# Nanobody edits against a MogA/MoaB family protein

The target was a Bacillales protein of the MogA/MoaB family, which is associated with molybdenum cofactor biosynthesis. Its site spanned a helix, the following loop and a neighbouring patch of mixed secondary structure.

Target sequence: MGGNKMSEVFQTFTSIHVAILTVSDTRTVETDTGGLLIRELVESAGLTVSSYTIVRDTASEIQHQLNEWLNSDAIHTILITGGTGISRRDVTIEAVDPLYEKKIEGFGELFRYLSYVEDVGSKAMISRASGGTIGDKVVFLLPGSRAAIRLAMTKLILPELPHIYFELTKHQQSRV

Starting nanobody: EVQLVESGGGLVQAGGSLRLSCVASGITDFKGRQAWYRQPPGNERDWVATIFPKGPMYADSVKGRFTVSRDNAKNTLYLQMNSLEPEDTATYYCWDKKYKIWGQGTLVTVSS

Computed backbone of the complex, before any changes:
């Protein structure tokens, strides 16, 4: 392994900017322990959290914030936590999934498998999670519990994020 | 030089309709993401709608009343505005994600 390859990997990590959206009718910055955990895990992996927002469980607020980040050059990865269950108020999946250009089907599949074997057993069947690409950005939707966040982030998202970023940007060689 | 030019604004009574156009020039394609924003008098610029490859998204305040569309052959973005209300009064701007440029704006005034 050469020094140039290690330097490129390190620079790729520092170039990945993450936005965190917590979807909750009740959480505040002080009580959003799930959002705090995501920030800690992202920063411990050497990545940058560039934005963090809490919105209510409404499709319009979720989509408003998503639109701003999708149209920003400063954000590469969008992580949305909360509102993924199956109750009437759980609208995160419905608000976001229709926008995916390419679905990352394996994320939801593996998340539910890991959740089944390591966390909640059969309750994993009703635990929704998804990922997909929109333009040159990747978006992941996670449940709001700390256990679910730790599984998704440490086992799936963070290990693969540098490769995902590379795949999404490798054909962008010139500036406009 | 890439330029965006909005047109179609004017004075309209509440309940009326207008169709805004944004014509792009100096480009080889008009694909990807474009958006409409608006700036009410004395206020910050607010998001109205964005057209994505998989479909549009709308601000809550205009959902159901406004429709964004695009004609790639004419390099033109449209905003159909129906059931206009006085709070829709603003200068409307077209924005392109790829070129990171704004148009000069077109004024819409909705009277009661």
């Amino acid at each position: 392994m050469g020094g140039n390859k290690m330097s490129e990997v390190f620079q790729t990590f520092t170039s990945i900017h993450v936005a965190i959206l917590t979807v909750s009718d009740t959480r505040t910055v002080e009580t959003d322990t799930g959002g705090l955990l995501i920030r800690e895990l992202v920063e411990s992996a050497g990545l940058t959290v560039s934005s963090y927002t809490i919105v209510r469980d409404t499709a319009s607020e979720i989509q408003h914030q998503l639109n701003e980040w999708l149209n920003s050059d400063a954000i590469h990865t969008i992580l949305i936590t909360g509102g993924t269950g199956i109750s009437r108020r759980d609208v995160t999946i419905e608000a976001v999934d229709p926008l995916y250009e390419k679905k990352i089907e394996g994320f939801g599949e593996l998340f539910r498998y890991l959740s089944y074997v390591e966390d909640v057993g059969s309750k994993a069947m009703i635990s929704r999670a998804s990922g997909g690409t929109i333009g040159d950005k990747v978006v992941f939707l996670l449940p709001g519990s700390r256990a679910a966040i730790r599984l998704a982030m440490t086992k799936l998202i963070l290990p693969e994020l540098p490769h995902i970023y590379f795949e999404l940007t490798k054909h962008q060689q010139s500036r406009v | 030089e890439v330029q965006l030019v909005e047109s179609g604004g004017g004075l309209v009574q509440a309940g009326g309709s207008l169709r805004l156009s944004c014509v792009a020039s100096g480009i080889t394609d008009f694909k990807g993401r474009q958006a409409w924003y608006r700036q009410p008098p004395g206020n910050e610029r607010d998001w109205v709608a964005t057209i994505f490859p998989k479909g549009p998204m709308y601000a809550d305040s205009v959902k159901g009343r406004f429709t964004v569309s695009r004609d790639n052959a004419k390099n033109t973005l449209y905003l159909q505005m129906n059931s206009l209300e006085p709070e829709d009064t603003a200068t409307y701007y077209c924005w392109d994600k790829k070129y990171k440029i704004w148009g000069q704006g077109t004024l819409v005034t909705v009277s009661s």

Every structure was modelled, and every statement about binding is a prediction drawn from the modelled interface, not a measurement. Each variant was built from and compared with the incumbent, the best design so far. Numbering is sequential along each chain rather than by an antibody scheme. Edited residues belong to the binder, and the residues they touch to the target.

## CDR2 and CDR3 along the helix

The first variant was Thr50Val + Gly55Asp in CDR2, where Thr50 hydrogen-bonded to Asn67 and Gly55 grazed Leu99. It ranked far worse and yielded no reliable complex. Valine lacks threonine's hydroxyl, and aspartate puts charge near a hydrophobic residue, so either could have been responsible.

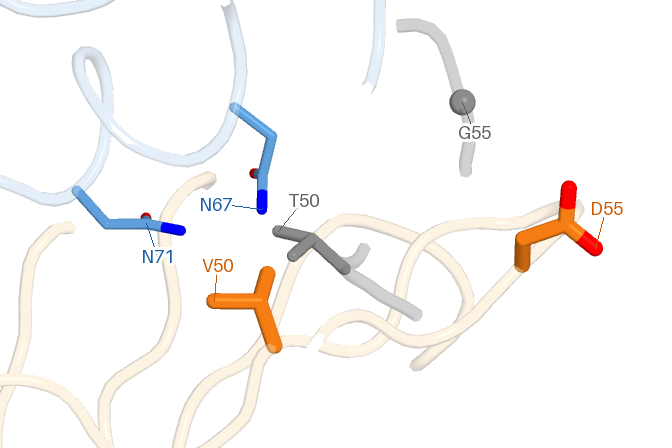
Thr50Val + Gly55Asp with target Asn67 and Asn71, showing old side chains in gray, new ones in orange and target residues in blue. These views use one predicted model apiece and draw its polar contacts as dashes; some don't hold up in repeat predictions, and the text doesn't count them.

In Phe52Leu + Lys97Arg, the original phenylalanine lay against Leu70 and Ile134, while the CDR3 lysine touched Asn71 and formed a salt bridge with Asp73, near the like-charged Lys137. The pair was predicted to boost binding greatly and became the incumbent. Leu52 now met Leu99, and Arg97 kept the lysine's contacts while hydrogen-bonding to the Leu70 backbone. The binder's Tyr37 and Asp60 gained hydrogen bonds to Asn67 and Ser60. A closer overall fit seemed likely, though neither edit could be credited alone.

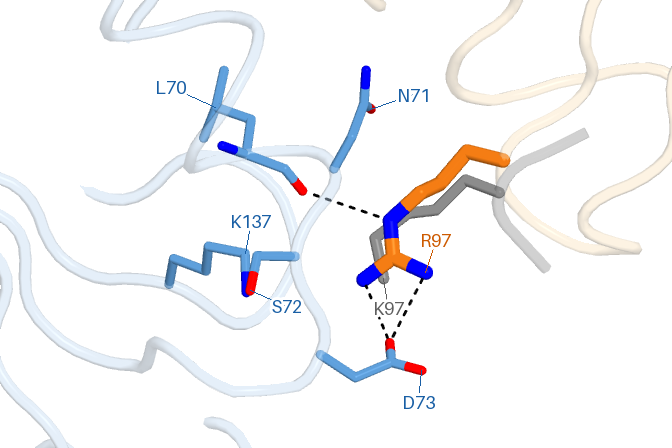
Lys97Arg beside target Leu70, Asn71, Asp73 and Lys137.

Thr50Val + Arg97Ala altered the partners of Asn67 and Asp73 together. This variant scored far below the incumbent, and its placement was uncertain. Losing both the hydroxyl and the arginine's polar contacts was a plausible cause, but their shares were inseparable.

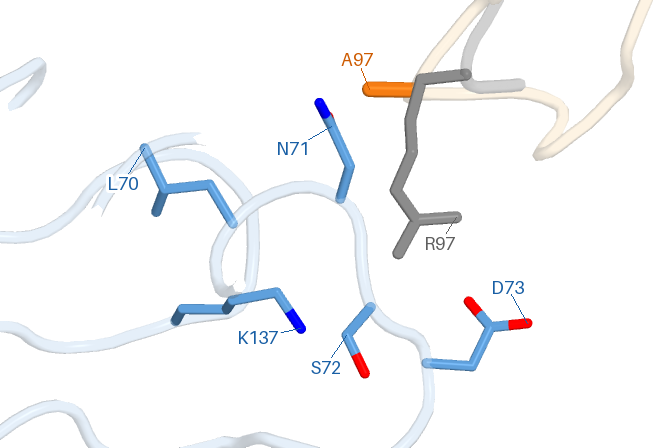
Arg97Ala with target Leu70, Asn71 and Asp73.

Thr50Tyr changed only the residue hydrogen-bonded to Asn67. It was expected to reduce affinity sharply, and no dependable pose emerged. Tyrosine retains a hydroxyl but carries it on a long ring, probably too bulky for this position.

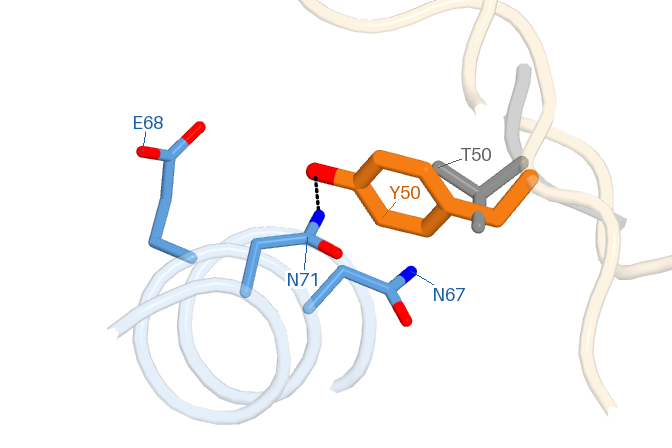
Thr50Tyr near target Asn67, Glu68 and Asn71.

Leu52Phe + Tyr58Arg reverted the leucine that touched Leu99 and replaced a tyrosine lying just within reach of Ser60 and Gln63. Predicted binding was much worse, with no well-defined complex. Because the starting design had docked with Phe52, suspicion fell partly on Arg58, which was never tested alone.

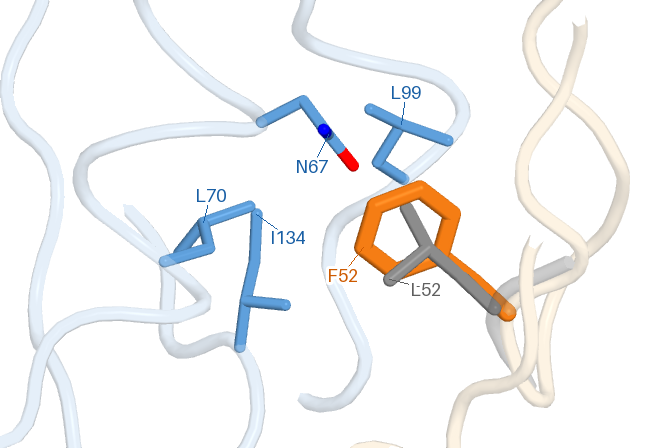
Leu52Phe among target Asn67, Leu70, Leu99 and Ile134.

## The CDR2 turn and its flank

Pro56Thr replaced a proline that only brushed Leu99. The variant ranked better and was carried forward. Thr56 made equally little contact, although the binder's Lys54 regained a contact with Tyr100 that had lapsed with Phe52Leu + Lys97Arg. Removing proline's constraint may have let the turn settle, but the contacts offered little explanation.

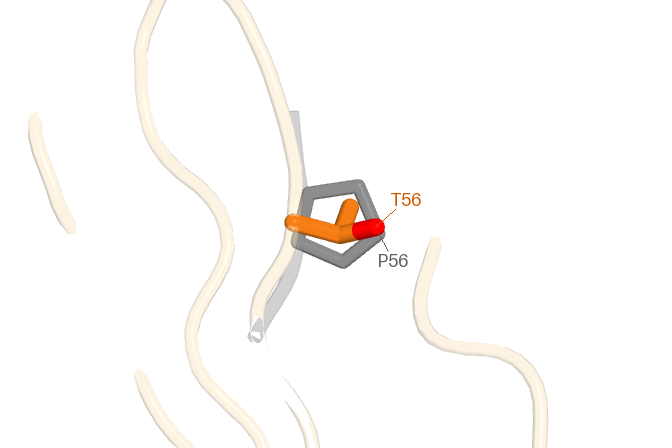
Pro56Thr, with no target residue close enough to be drawn.

Gly55Ala + Met57Phe enlarged both the glycine near Leu99 and a methionine resting against Gln63, Asn67 and Leu99. The pair was predicted to diminish binding severely and could not be placed reliably. The turn may have needed glycine's backbone freedom, or the rigid ring may have fitted poorly.

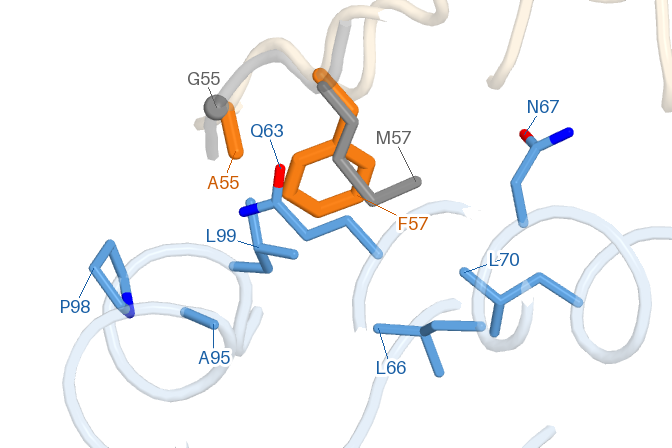
Gly55Ala + Met57Phe laid onto the earlier design's pose, with target Gln63, Leu66, Asn67 and Leu99.

Lys54Ala shortened a side chain that ran along Leu99, Tyr100 and Glu101. The ranking was essentially unchanged, and the incumbent stayed. Ala54 touched only Leu99, while the binder's Leu52 picked up Leu70 and Ile134, and its Met57 reached Leu66. The lysine's reach appeared dispensable, or else these gains offset its loss.

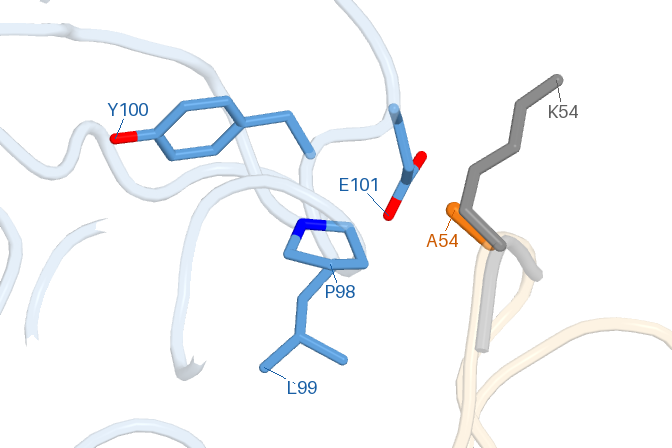
Lys54Ala beside target Leu99, Tyr100 and Glu101.

Met57His changed the methionine contacting Gln63, Asn67 and Leu99 on its own. It scored far below the incumbent, without a trustworthy pose. A polar, inflexible ring was presumably a poor substitute for a pliable nonpolar chain.

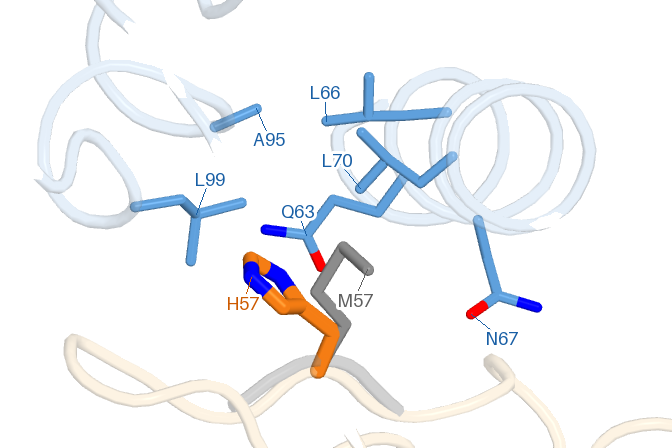
Met57His laid onto the earlier design's pose, with target Gln63, Leu66, Asn67 and Leu99.

## The surface around Leu70 and Leu99

Arg33Leu, in CDR1, removed an arginine that lay against Leu70 and hydrogen-bonded to its backbone and to Asn71. The edit was expected to enhance affinity and gave the new incumbent. Leu33 nestled against both residues without those bonds, and the binder's Tyr37 also lost a bond to Asn71. The binder's Leu52 gained Leu70 and Ile134, and its Met57 gained Leu66, but the same gains had accompanied Lys54Ala without benefit. More probably, leucine covered Leu70 without the cost of partly burying a charge.

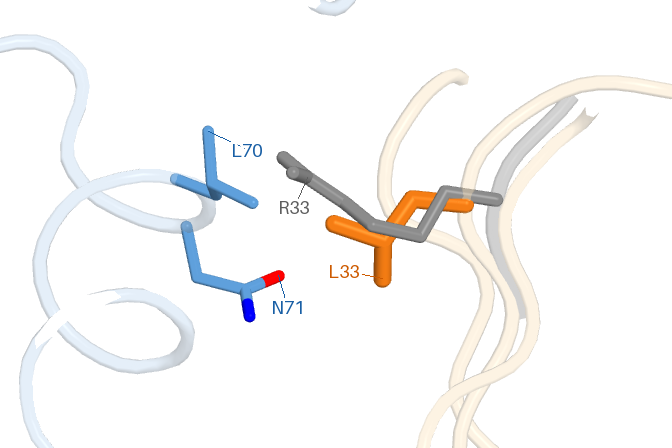
Arg33Leu against target Leu70 and Asn71.

Leu52Pro replaced the leucine now bridging Leu70, Leu99 and Ile134. It ranked worse. Proline only skimmed Leu99 and Ile134, and the binder's Lys54 lost Leu99 and Glu101. A new salt bridge from the binder's Arg97 to Asp136 apparently could not compensate for the thinner hydrophobic cover.

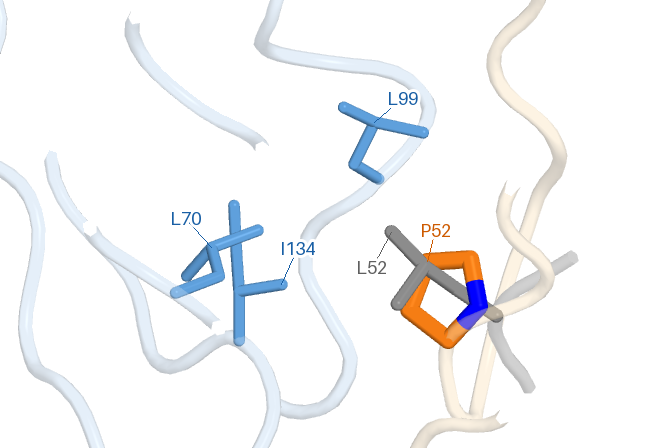
Leu52Pro with target Leu70, Leu99 and Ile134.

Met57Ala truncated the side chain spanning Gln63, Leu66, Asn67 and Leu99. The variant was predicted to bind far worse, and its position was unresolved. A methyl group probably left too much of that space empty.

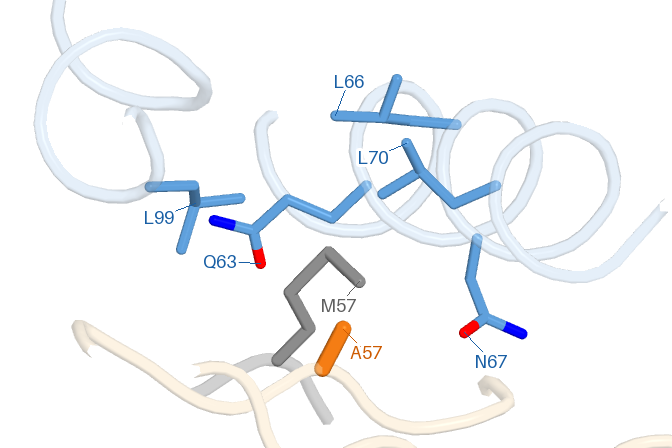
Met57Ala facing target Gln63, Leu66, Asn67 and Leu99.

Met57Leu offered those same target residues a branched hydrophobic chain. It scored below the incumbent. Leu57 kept Gln63, Asn67 and Leu99 but missed Leu66, and the binder's Tyr37 lost its bond to Asn67, although its Arg97 paired with Asp136. Methionine's length and flexibility therefore seemed to matter alongside its hydrophobicity.

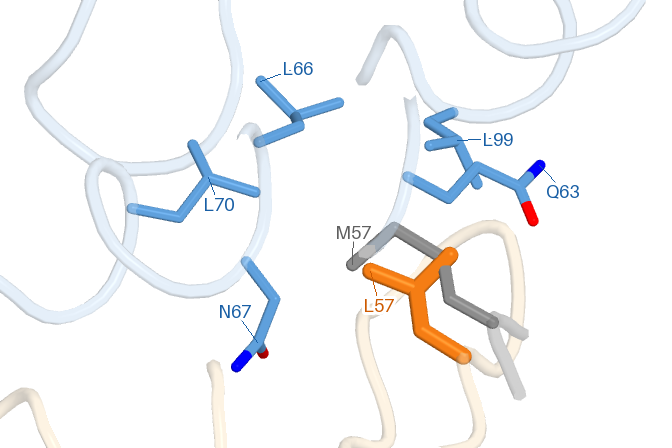
Met57Leu among target Gln63, Leu66, Asn67 and Leu99.

Leu33Asn + Thr50His exchanged the leucine against Leu70 and Asn71 and the threonine bonded to Asn67. A large drop in affinity was predicted. Asn33 scarcely reached its neighbours, whereas His50 still hydrogen-bonded to Asn67. The binder's Tyr37 switched its bond from Asn67 to Asn71, and its Arg97 lost one to the Ser72 backbone. Lost nonpolar cover or histidine's bulk could each have contributed.

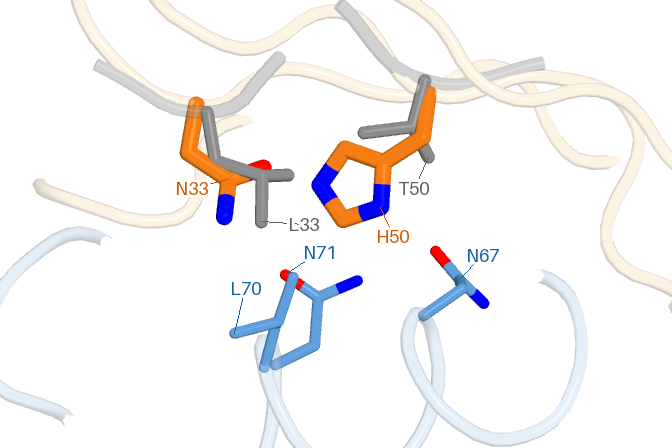
Leu33Asn + Thr50His with target Asn67, Leu70 and Asn71.

## The edges of the interface

Lys54Arg kept the positive charge alongside Leu99, Tyr100 and Glu101. It scored about level with the incumbent and was not adopted. Arginine made the same contacts, while the binder's Met57 lost Leu66. Together with Lys54Ala, this suggested a tolerant position.

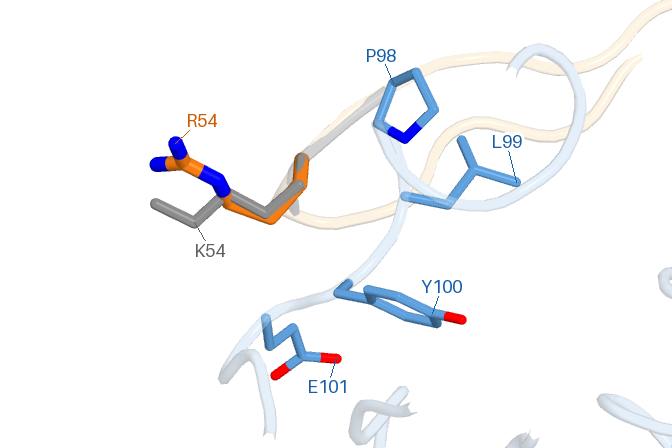
Lys54Arg along target Leu99, Tyr100 and Glu101.

Gly55Tyr placed a large ring where glycine had hardly touched Leu99. The variant ranked far worse. Tyr55 hydrogen-bonded to Gln63 and contacted Pro98 and Leu99, but the binder's Leu52 lost Leu70 and Ile134, and its Leu33 lost Asn71. The added side chain probably displaced more useful packing.

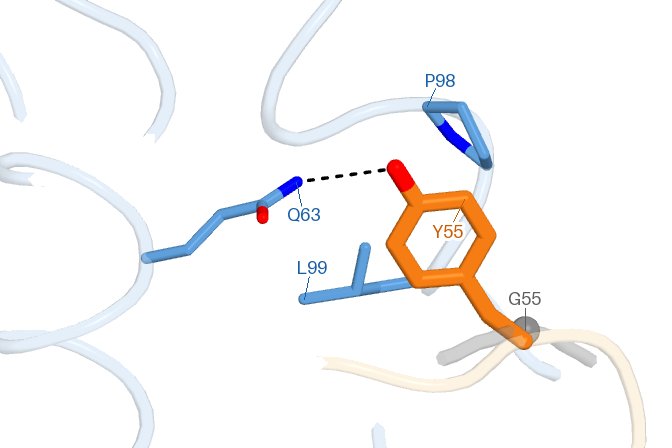
Gly55Tyr beside target Gln63, Pro98 and Leu99.

Lys100Arg modified a CDR3 residue that formed a salt bridge with Asp73. Predicted binding was about the same, so the incumbent was retained. Arginine preserved the bridge and lay more closely against Asp73, suggesting that either positive side chain served.

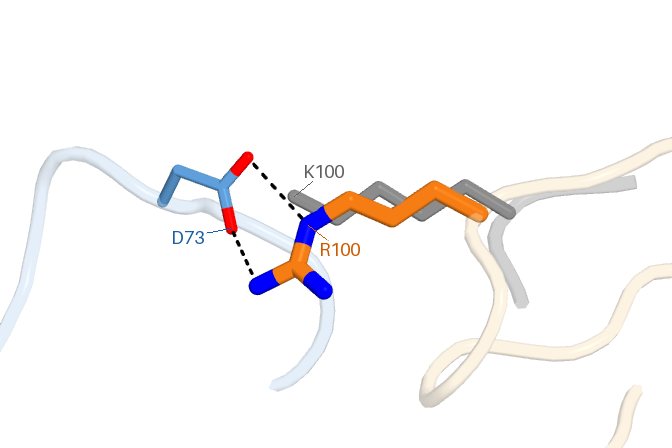
Lys100Arg with target Asp73.

## The interface as a whole

The best design carried Arg33Leu + Phe52Leu + Pro56Thr + Lys97Arg. It ranked far better than the start, and its interface was modelled with confidence.

Final nanobody: EVQLVESGGGLVQAGGSLRLSCVASGITDFKGLQAWYRQPPGNERDWVATILPKGTMYADSVKGRFTVSRDNAKNTLYLQMNSLEPEDTATYYCWDRKYKIWGQGTLVTVSS

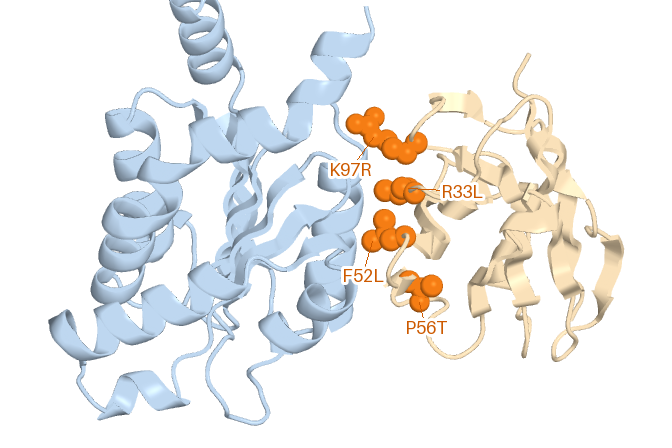
The final complex, with the target in pale blue, the binder in pale orange and side chains differing from the start as orange spheres.

The predictions favored nonpolar cover over the target's Leu66, Leu70, Leu99 and Ile134, supplied by the binder's Leu33, Leu52 and long, flexible Met57. Beside this, the target's Asn67 took hydrogen bonds from the binder's small Thr50 and framework Tyr37 and Trp47. The target's Asp73 was met by the binder's Arg97 and by lysine or arginine at position 100, with Arg97 also bonding to the target backbone at Leu70 and Ser72.

In the binder's CDR2 turn, the models preferred threonine to proline at 56 and tolerated alanine, lysine or arginine at 54. They argued against shorter or ring-shaped side chains at 57, proline at 52 and tyrosine at 50 or 55. Every variant that replaced Thr50 or Gly55 ranked far worse, although most carried a second edit. Extra contacts at the margin were not favored when they came at the expense of the central hydrophobic packing.